Biochemist: Which surface of the target, an Alcaligenaceae acyl-CoA thioesterase, does this minibinder cover?

Target: MRWADADALNHLNNAVYFRYMEEGRISMFYTSHAPQSSQFGPVVVHCSCDFKKSIVYPATVRVTHRLIRIGRSSMEHEVDLSVVDGDKAELRAQGRSVMVWMDFKADKSHPWPADVLEALSRVMKR

Starting binder: QEPISLLELYRRAQAGESEEERRAAYAQFRFEPMPLLAPPGGRPNSEATEEELRAAFRRHGFSPAERAHYRAFLEVLRAQ

Computed backbone of the complex, before any changes:
Amino acid sequence: MRWADADALNHLNNAVYFRYMEEGRISMFYTSHAPQSSQFGPVVVHCSCDFKKSIVYPATVRVTHRLIRIGRSSMEHEVDLSVVDGDKAELRAQGRSVMVWMDFKADKSHPWPADVLEALSRVMKR
Amino acid sequence: QEPISLLELYRRAQAGESEEERRAAYAQFRFEPMPLLAPPGGRPNSEATEEELRAAFRRHGFSPAERAHYRAFLEVLRAQ
């Protein structure tokens, strides 16, 4: 039996995969300059990950979000975590996330604003 | 012909277009950021040291503009 502490191989802890998914999501909103405020912003309501192959530290990890569904107040992505080295990339984990546009004052979801969708559209590749 | 925007895709969905009718359009939308640096020991990316950042920037050939962009992104992560 192998336990994470005994493995001393600098393998990525499963919780850290979710952190990288979060960091990738934050990067999407940051890069697009999508408007957010203390009242309105995205919230993750579902996040899952299939761990296919270990990531060994140190590494450079590309977190790719591919849109698979957009609802009135929600967006669902498939998320790939790949280790990159120059032009090469190897898939190490694949997950899914669902985020919802929230009105924090009303404590409920809110339709995607057009200006936010326009901002996100500018950074999502074809 | 120009690709459709995310806003246009959203409006088609709200107007009742089926998922099947929109499936090919979803494939057009993906976000690939600059790669995230994974510091040793499983530390959060926001905790990367200056030495770790410089080493990663050199390894991946980041331009000065790319380095500045990534550092600004790290400040966003740190302000969470």

Structural biologist: An exposed strand edge and its flanking helices. All structures and binding effects here are computed, not measured. Each step is compared with the parent, the best design so far.

Biochemist: True or false: Y26W with S46P would boost affinity.

Structural biologist: False; predicted affinity falls sharply. Binder Tyr26, in helix 2, lies against target Leu67 through Ile70, while binder loop residue Ser46 grazes target Glu23. The variant has no reliable pose, so the cause is unclear.

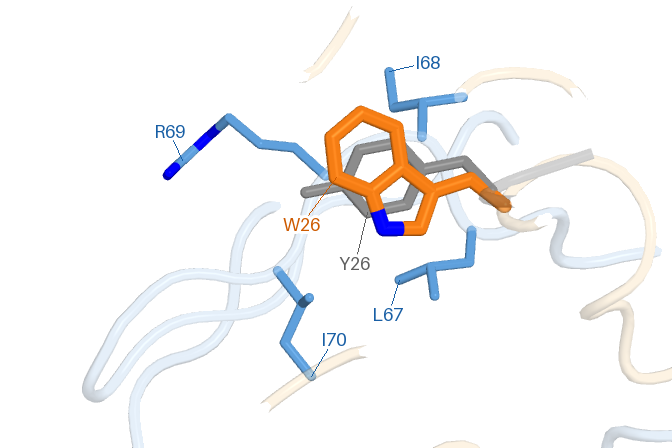
Y26W (old side chain gray, new orange) beside target Leu67 through Ile70 (blue). These views use one predicted model apiece and draw its polar contacts as dashes; the text goes by what most predictions agree on, which may be fewer bonds.

Biochemist: What happens to binding with L6I and A38I?

Structural biologist: Predicted binding stays put, so the parent stays. In binder helix 1, Ile6 trades target Ile70 for Leu67 and Leu120. Binder Ile38 keeps its strand's backbone bond to target Ala59. Both sites seem to tolerate another aliphatic residue.

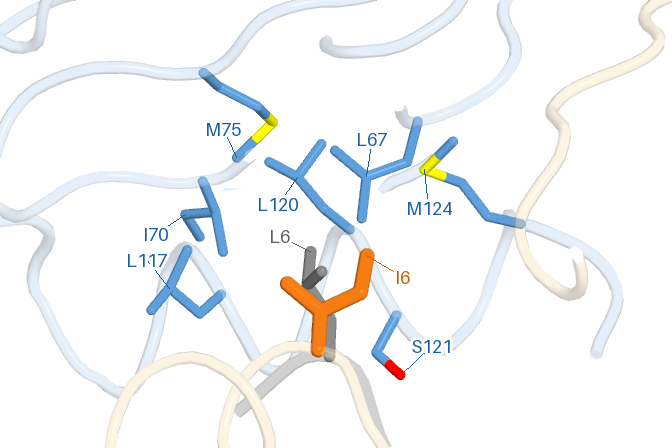
L6I with target Leu67, Ile70 and Leu120.

Biochemist: Do F73Y and V76A give better affinity than the parent has?

Structural biologist: No, poorer predicted affinity. Both positions, in binder helix 4, still touch target Tyr30, but the new tyrosine leaves target Ile26 and hydrogen-bonds to Glu23's backbone. That bond may not repay the lost hydrophobic packing.

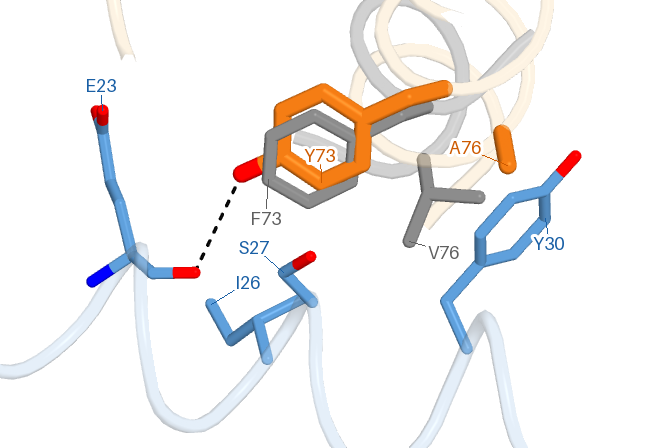
F73Y and V76A with target Glu23, Ile26 and Tyr30.

Biochemist: Would L6S with L37I compromise the hold?

Structural biologist: Yes, a weaker hold is predicted. Of target Ile70, Leu117, Ser121 and Met124, binder Ser6 retains only Leu117, while position 37 remains peripheral. Serine is probably too small and polar for this greasy patch.

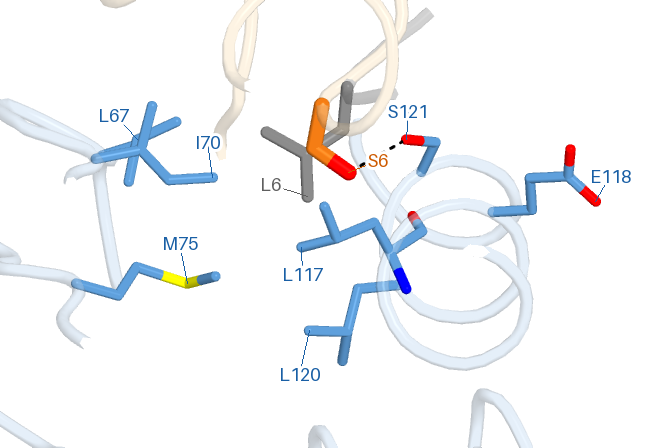
L6S with target Ile70, Leu117 and Ser121.

Biochemist: True or false: E19D, P40V and F73Y would raise affinity.

Structural biologist: False; computed affinity goes down. Binder Asp19 meets target Arg69, and binder Val40 keeps target Pro58. Binder Tyr73 again abandons target Ile26, making it a suspect.

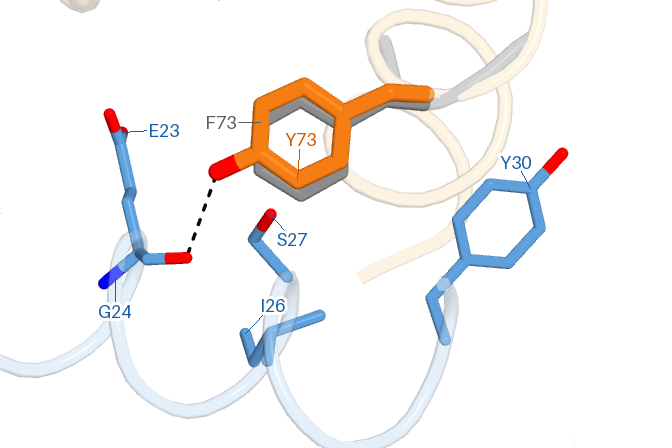
F73Y with target Glu23, Ile26 and Tyr30.

Biochemist: Suppose the next step introduces Q28K and L77Q. What happens?

Structural biologist: Modelled binding decreases. Binder Lys28 only brushes target Arg126, where glutamine rested, and binder Gln77, in helix 4, loses target Ile26. A polar amide probably suits that hydrophobic neighbor less than leucine does.

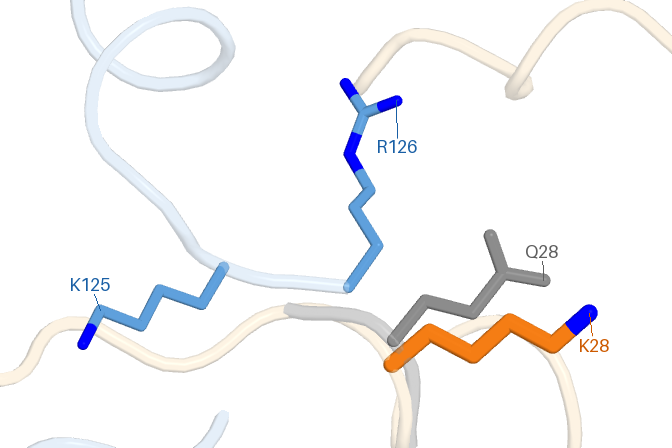
Q28K with target Lys125 and Arg126.

Biochemist: Do P3G and L6Y improve on the parent's affinity?

Structural biologist: No, expected affinity is poorer. Binder Gly3 loses target Arg126. Binder Tyr6 reaches further, touching target Met75 and hydrogen-bonding to His77, but the ring's bulk or glycine's flexibility may outweigh that.

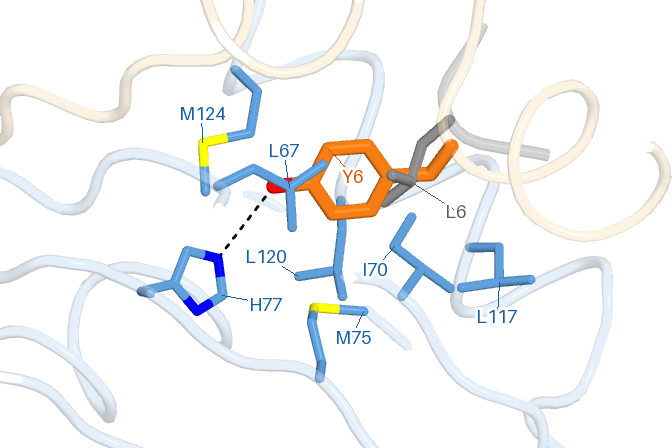
L6Y with target Met75, His77 and Leu117.

Biochemist: Would L7V, L36I and R43K loosen the hold?

Structural biologist: Unlikely; the predicted hold is about equal, and the parent stays. Binder Val7 loses target Ala114. Binder Ile36 loses target Glu23 and Val63 but keeps Tyr20 and the backbone bond to Val61, which may suffice. Neither residue at binder position 43 makes steady contact.

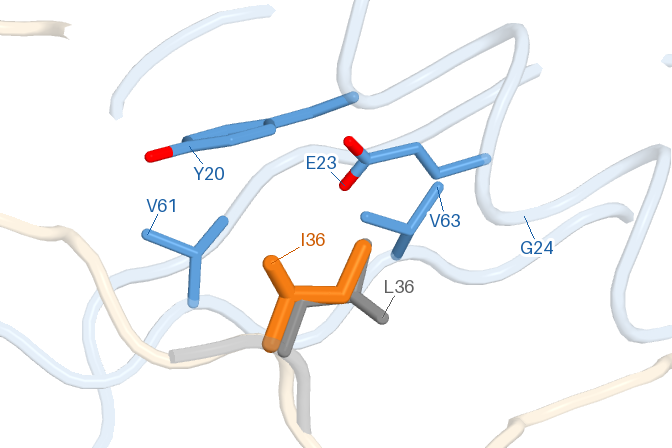
L36I with target Tyr20, Val61 and Val63.

Biochemist: True or false: E32A, L36N and A38E would boost affinity.

Structural biologist: False; predicted affinity plunges, with no dependable pose. In the parent, binder Glu32 touches target Arg62, while binder strand residues Leu36 and Ala38 cover target Tyr20. Burying polar groups there is plausibly costly.

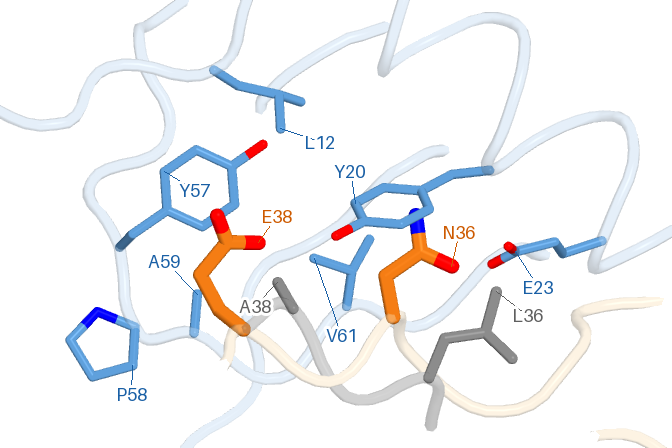
A38E and L36N laid onto the parent's pose, with target Tyr20, Ala59 and Val61.

Biochemist: How does binding respond to Y10D, R59N and F73A?

Structural biologist: It is predicted to decrease greatly, again without a trustworthy pose. Binder Arg59 was marginal, but binder Tyr10 lay against target Ile70, Arg72, Trp112 and Leu117, and binder Phe73 against target Ile26, Ser27 and Tyr30. Removing both rings probably strips two anchors.

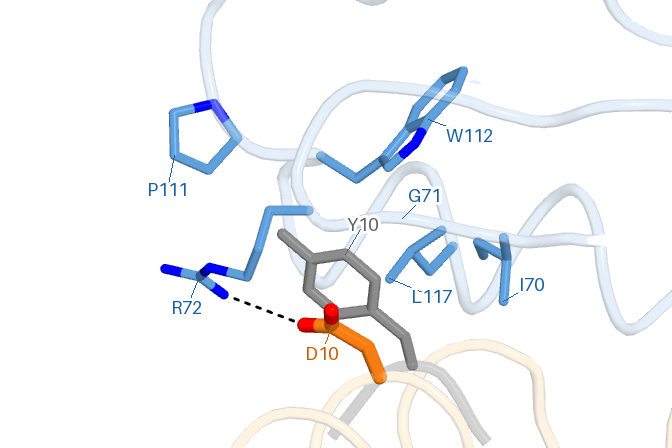
Y10D with target Ile70, Arg72 and Trp112.

Biochemist: Do P3R, Y26A and P35N give better affinity?

Structural biologist: Yes, better predicted affinity, and this becomes the parent. Binder loop residue Asn35 exchanges contact with target Val84 for a hydrogen bond to Arg62. Binder Ala26 keeps target Leu67 and Ile68 but loses the bond to Ile70, so the ring seems dispensable. Binder Arg3 touches target Arg126 despite their like charges. No replacement can be credited alone.

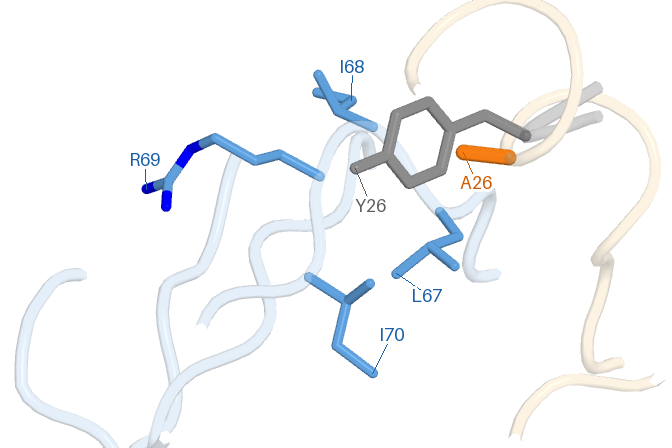
Y26A with target Leu67 through Ile70.

Biochemist: Would A27R, F31Y and E66K compromise the hold?

Structural biologist: Yes, severely, by prediction. Binder Phe31, on strand 1, nestles among target Met28, His65, Leu120, Val123 and Met124. Tyrosine hydrogen-bonds to target Ser27 and Thr31 and leaves Leu120 and Met124, perhaps drawn out of its hydrophobic seat. Binder positions 27 and 66 have little or no contact.

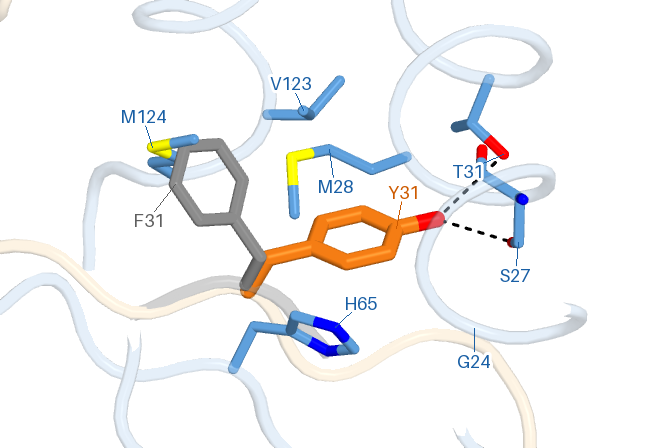
F31Y with target Ser27, Met28 and Thr31.

Biochemist: True or false: R67Q with L74V would raise affinity.

Structural biologist: True, computed affinity goes up, and both carry forward. Neither position, in binder helix 4, steadily touches the target before or after. Binder Met34 and His69 gain contacts with target Tyr30, so the effect may be indirect.

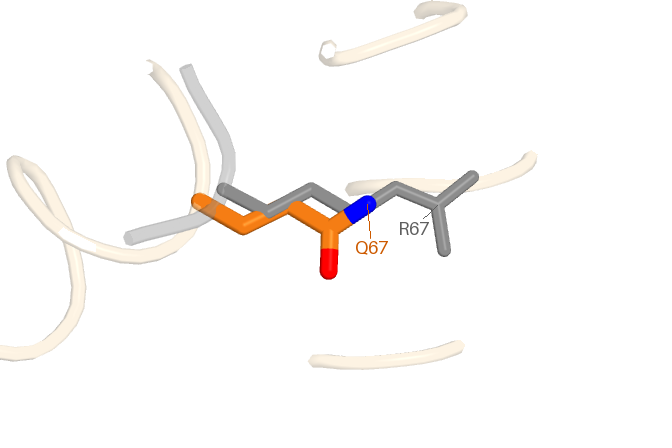
R67Q, with no target residue close enough to draw.

Biochemist: What happens with Q1M, A13V and A27R?

Structural biologist: Predicted binding decreases. Binder position 1 stays free, while 13 and 27 still skim target Ile70 and Leu67. Binder Arg23 nears target Arg69, possibly repelling it, but the contacts explain little.

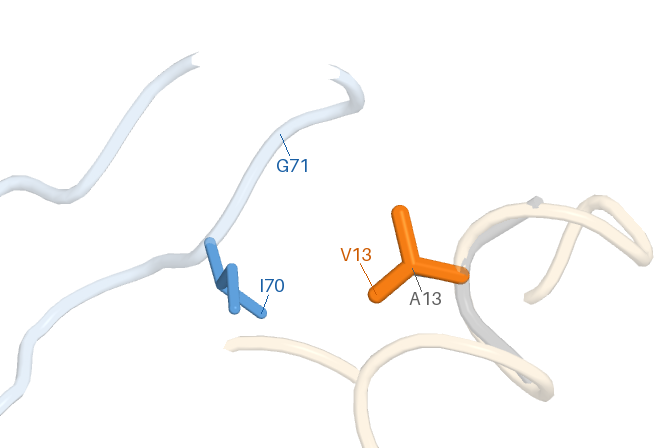
A13V with target Ile70 and Gly71.

Biochemist: Do A13V, F31Y and E66K beat the parent's affinity?

Structural biologist: No, modelled affinity is far poorer. Binder Tyr31 again swaps hydrophobic contacts for hydrogen bonds around target Ser27 and Thr31. The other replacements hardly engage the target.

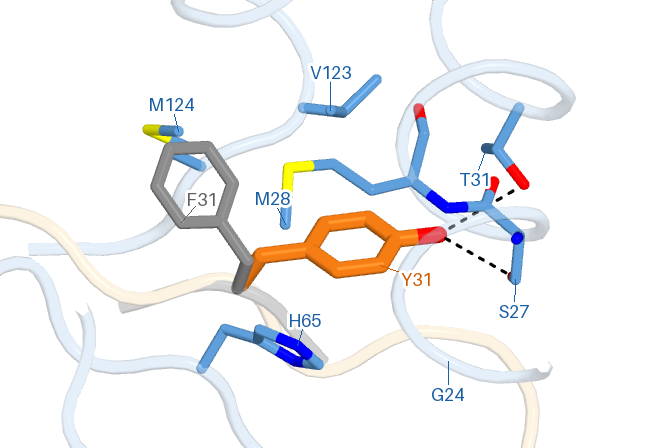
F31Y with target Ser27, Thr31 and Met124.

Biochemist: Would Q1M, A25L and F31Y weaken the hold?

Structural biologist: Yes, a much weaker hold is expected. Binder Met1 and Leu25 make no lasting contact, and Tyr31 shifts as before. F31Y is common to three large losses, which implicates it, though it never appears alone.

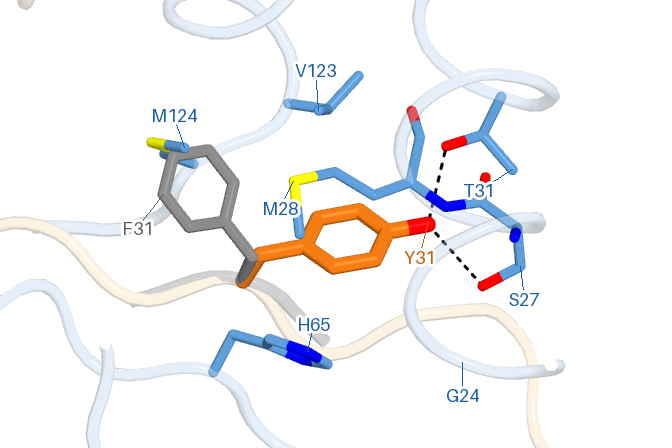
F31Y with target Met28, His65 and Val123.

Biochemist: True or false: L9D, F29I and L37K would boost affinity.

Structural biologist: False; predicted affinity drops steeply. Binder Asp9 nearly loses target Ile70. Binder Ile29 keeps its backbone bond to target Leu67 but no longer packs against it. Lost hydrophobic cover probably outweighs binder Lys37's new backbone bond to target Tyr20.

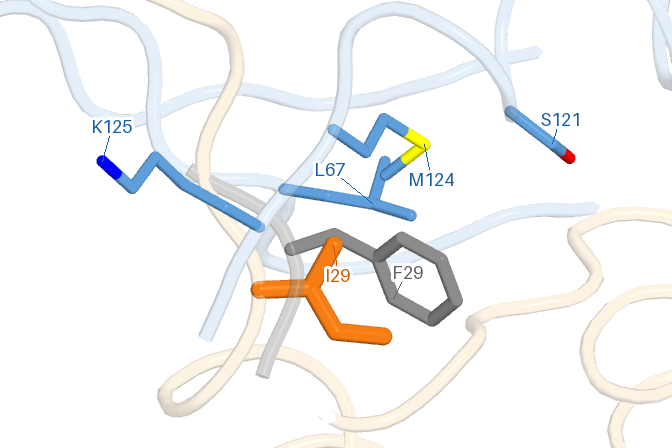
F29I with target Leu67 and Met124.

Biochemist: Which design comes out best?

Structural biologist: The one carrying P3R, Y26A, P35N, R67Q and L74V, predicted to bind far better than the start, with a confidently modelled interface: QERISLLELYRRAQAGESEEERRAAAAQFRFEPMNLLAPPGGRPNSEATEEELRAAFRRHGFSPAEQAHYRAFVEVLRAQ

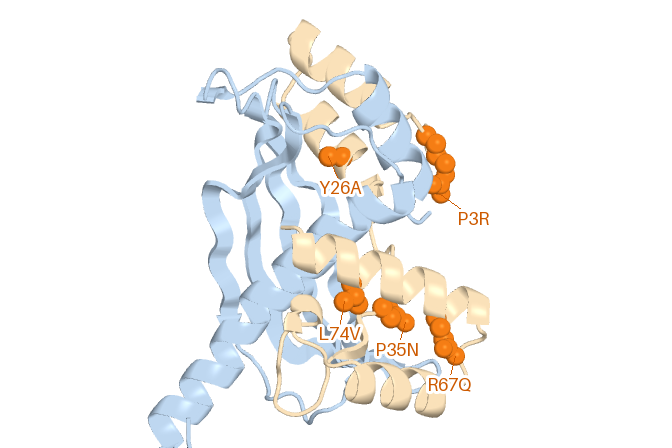
The final complex, target pale blue and binder pale orange, with changed side chains as orange spheres.

Biochemist: So what does this target want from a binder?

Structural biologist: The predictions favor backbone pairing along its strand edge, with hydrophobic packing on either side. Binder positions 29, 31, 36 and 38 pair with target Leu67, His65, Val61 and Ala59. Phenylalanine is favored at the first two and aliphatic side chains at the others.

On one flank, the favored binder has leucine or isoleucine at 6, plus Leu9 and Tyr10, over the patch around target Ile70 and Leu117. On the other, binder Phe73, Val76 and Leu77 cover target Ile26 and Tyr30. A small residue at binder position 26 and a hydrogen-bonding one at 35 accompany improvement.

The predictions argue against tyrosine at binder positions 31 and 73, and against polar replacements at 6, 9, 36, 38 and 77. Replacements always come in groups here, so these preferences are inferences, but added hydrogen bonds repeatedly seem a poor trade for packing at the hydrophobic anchors.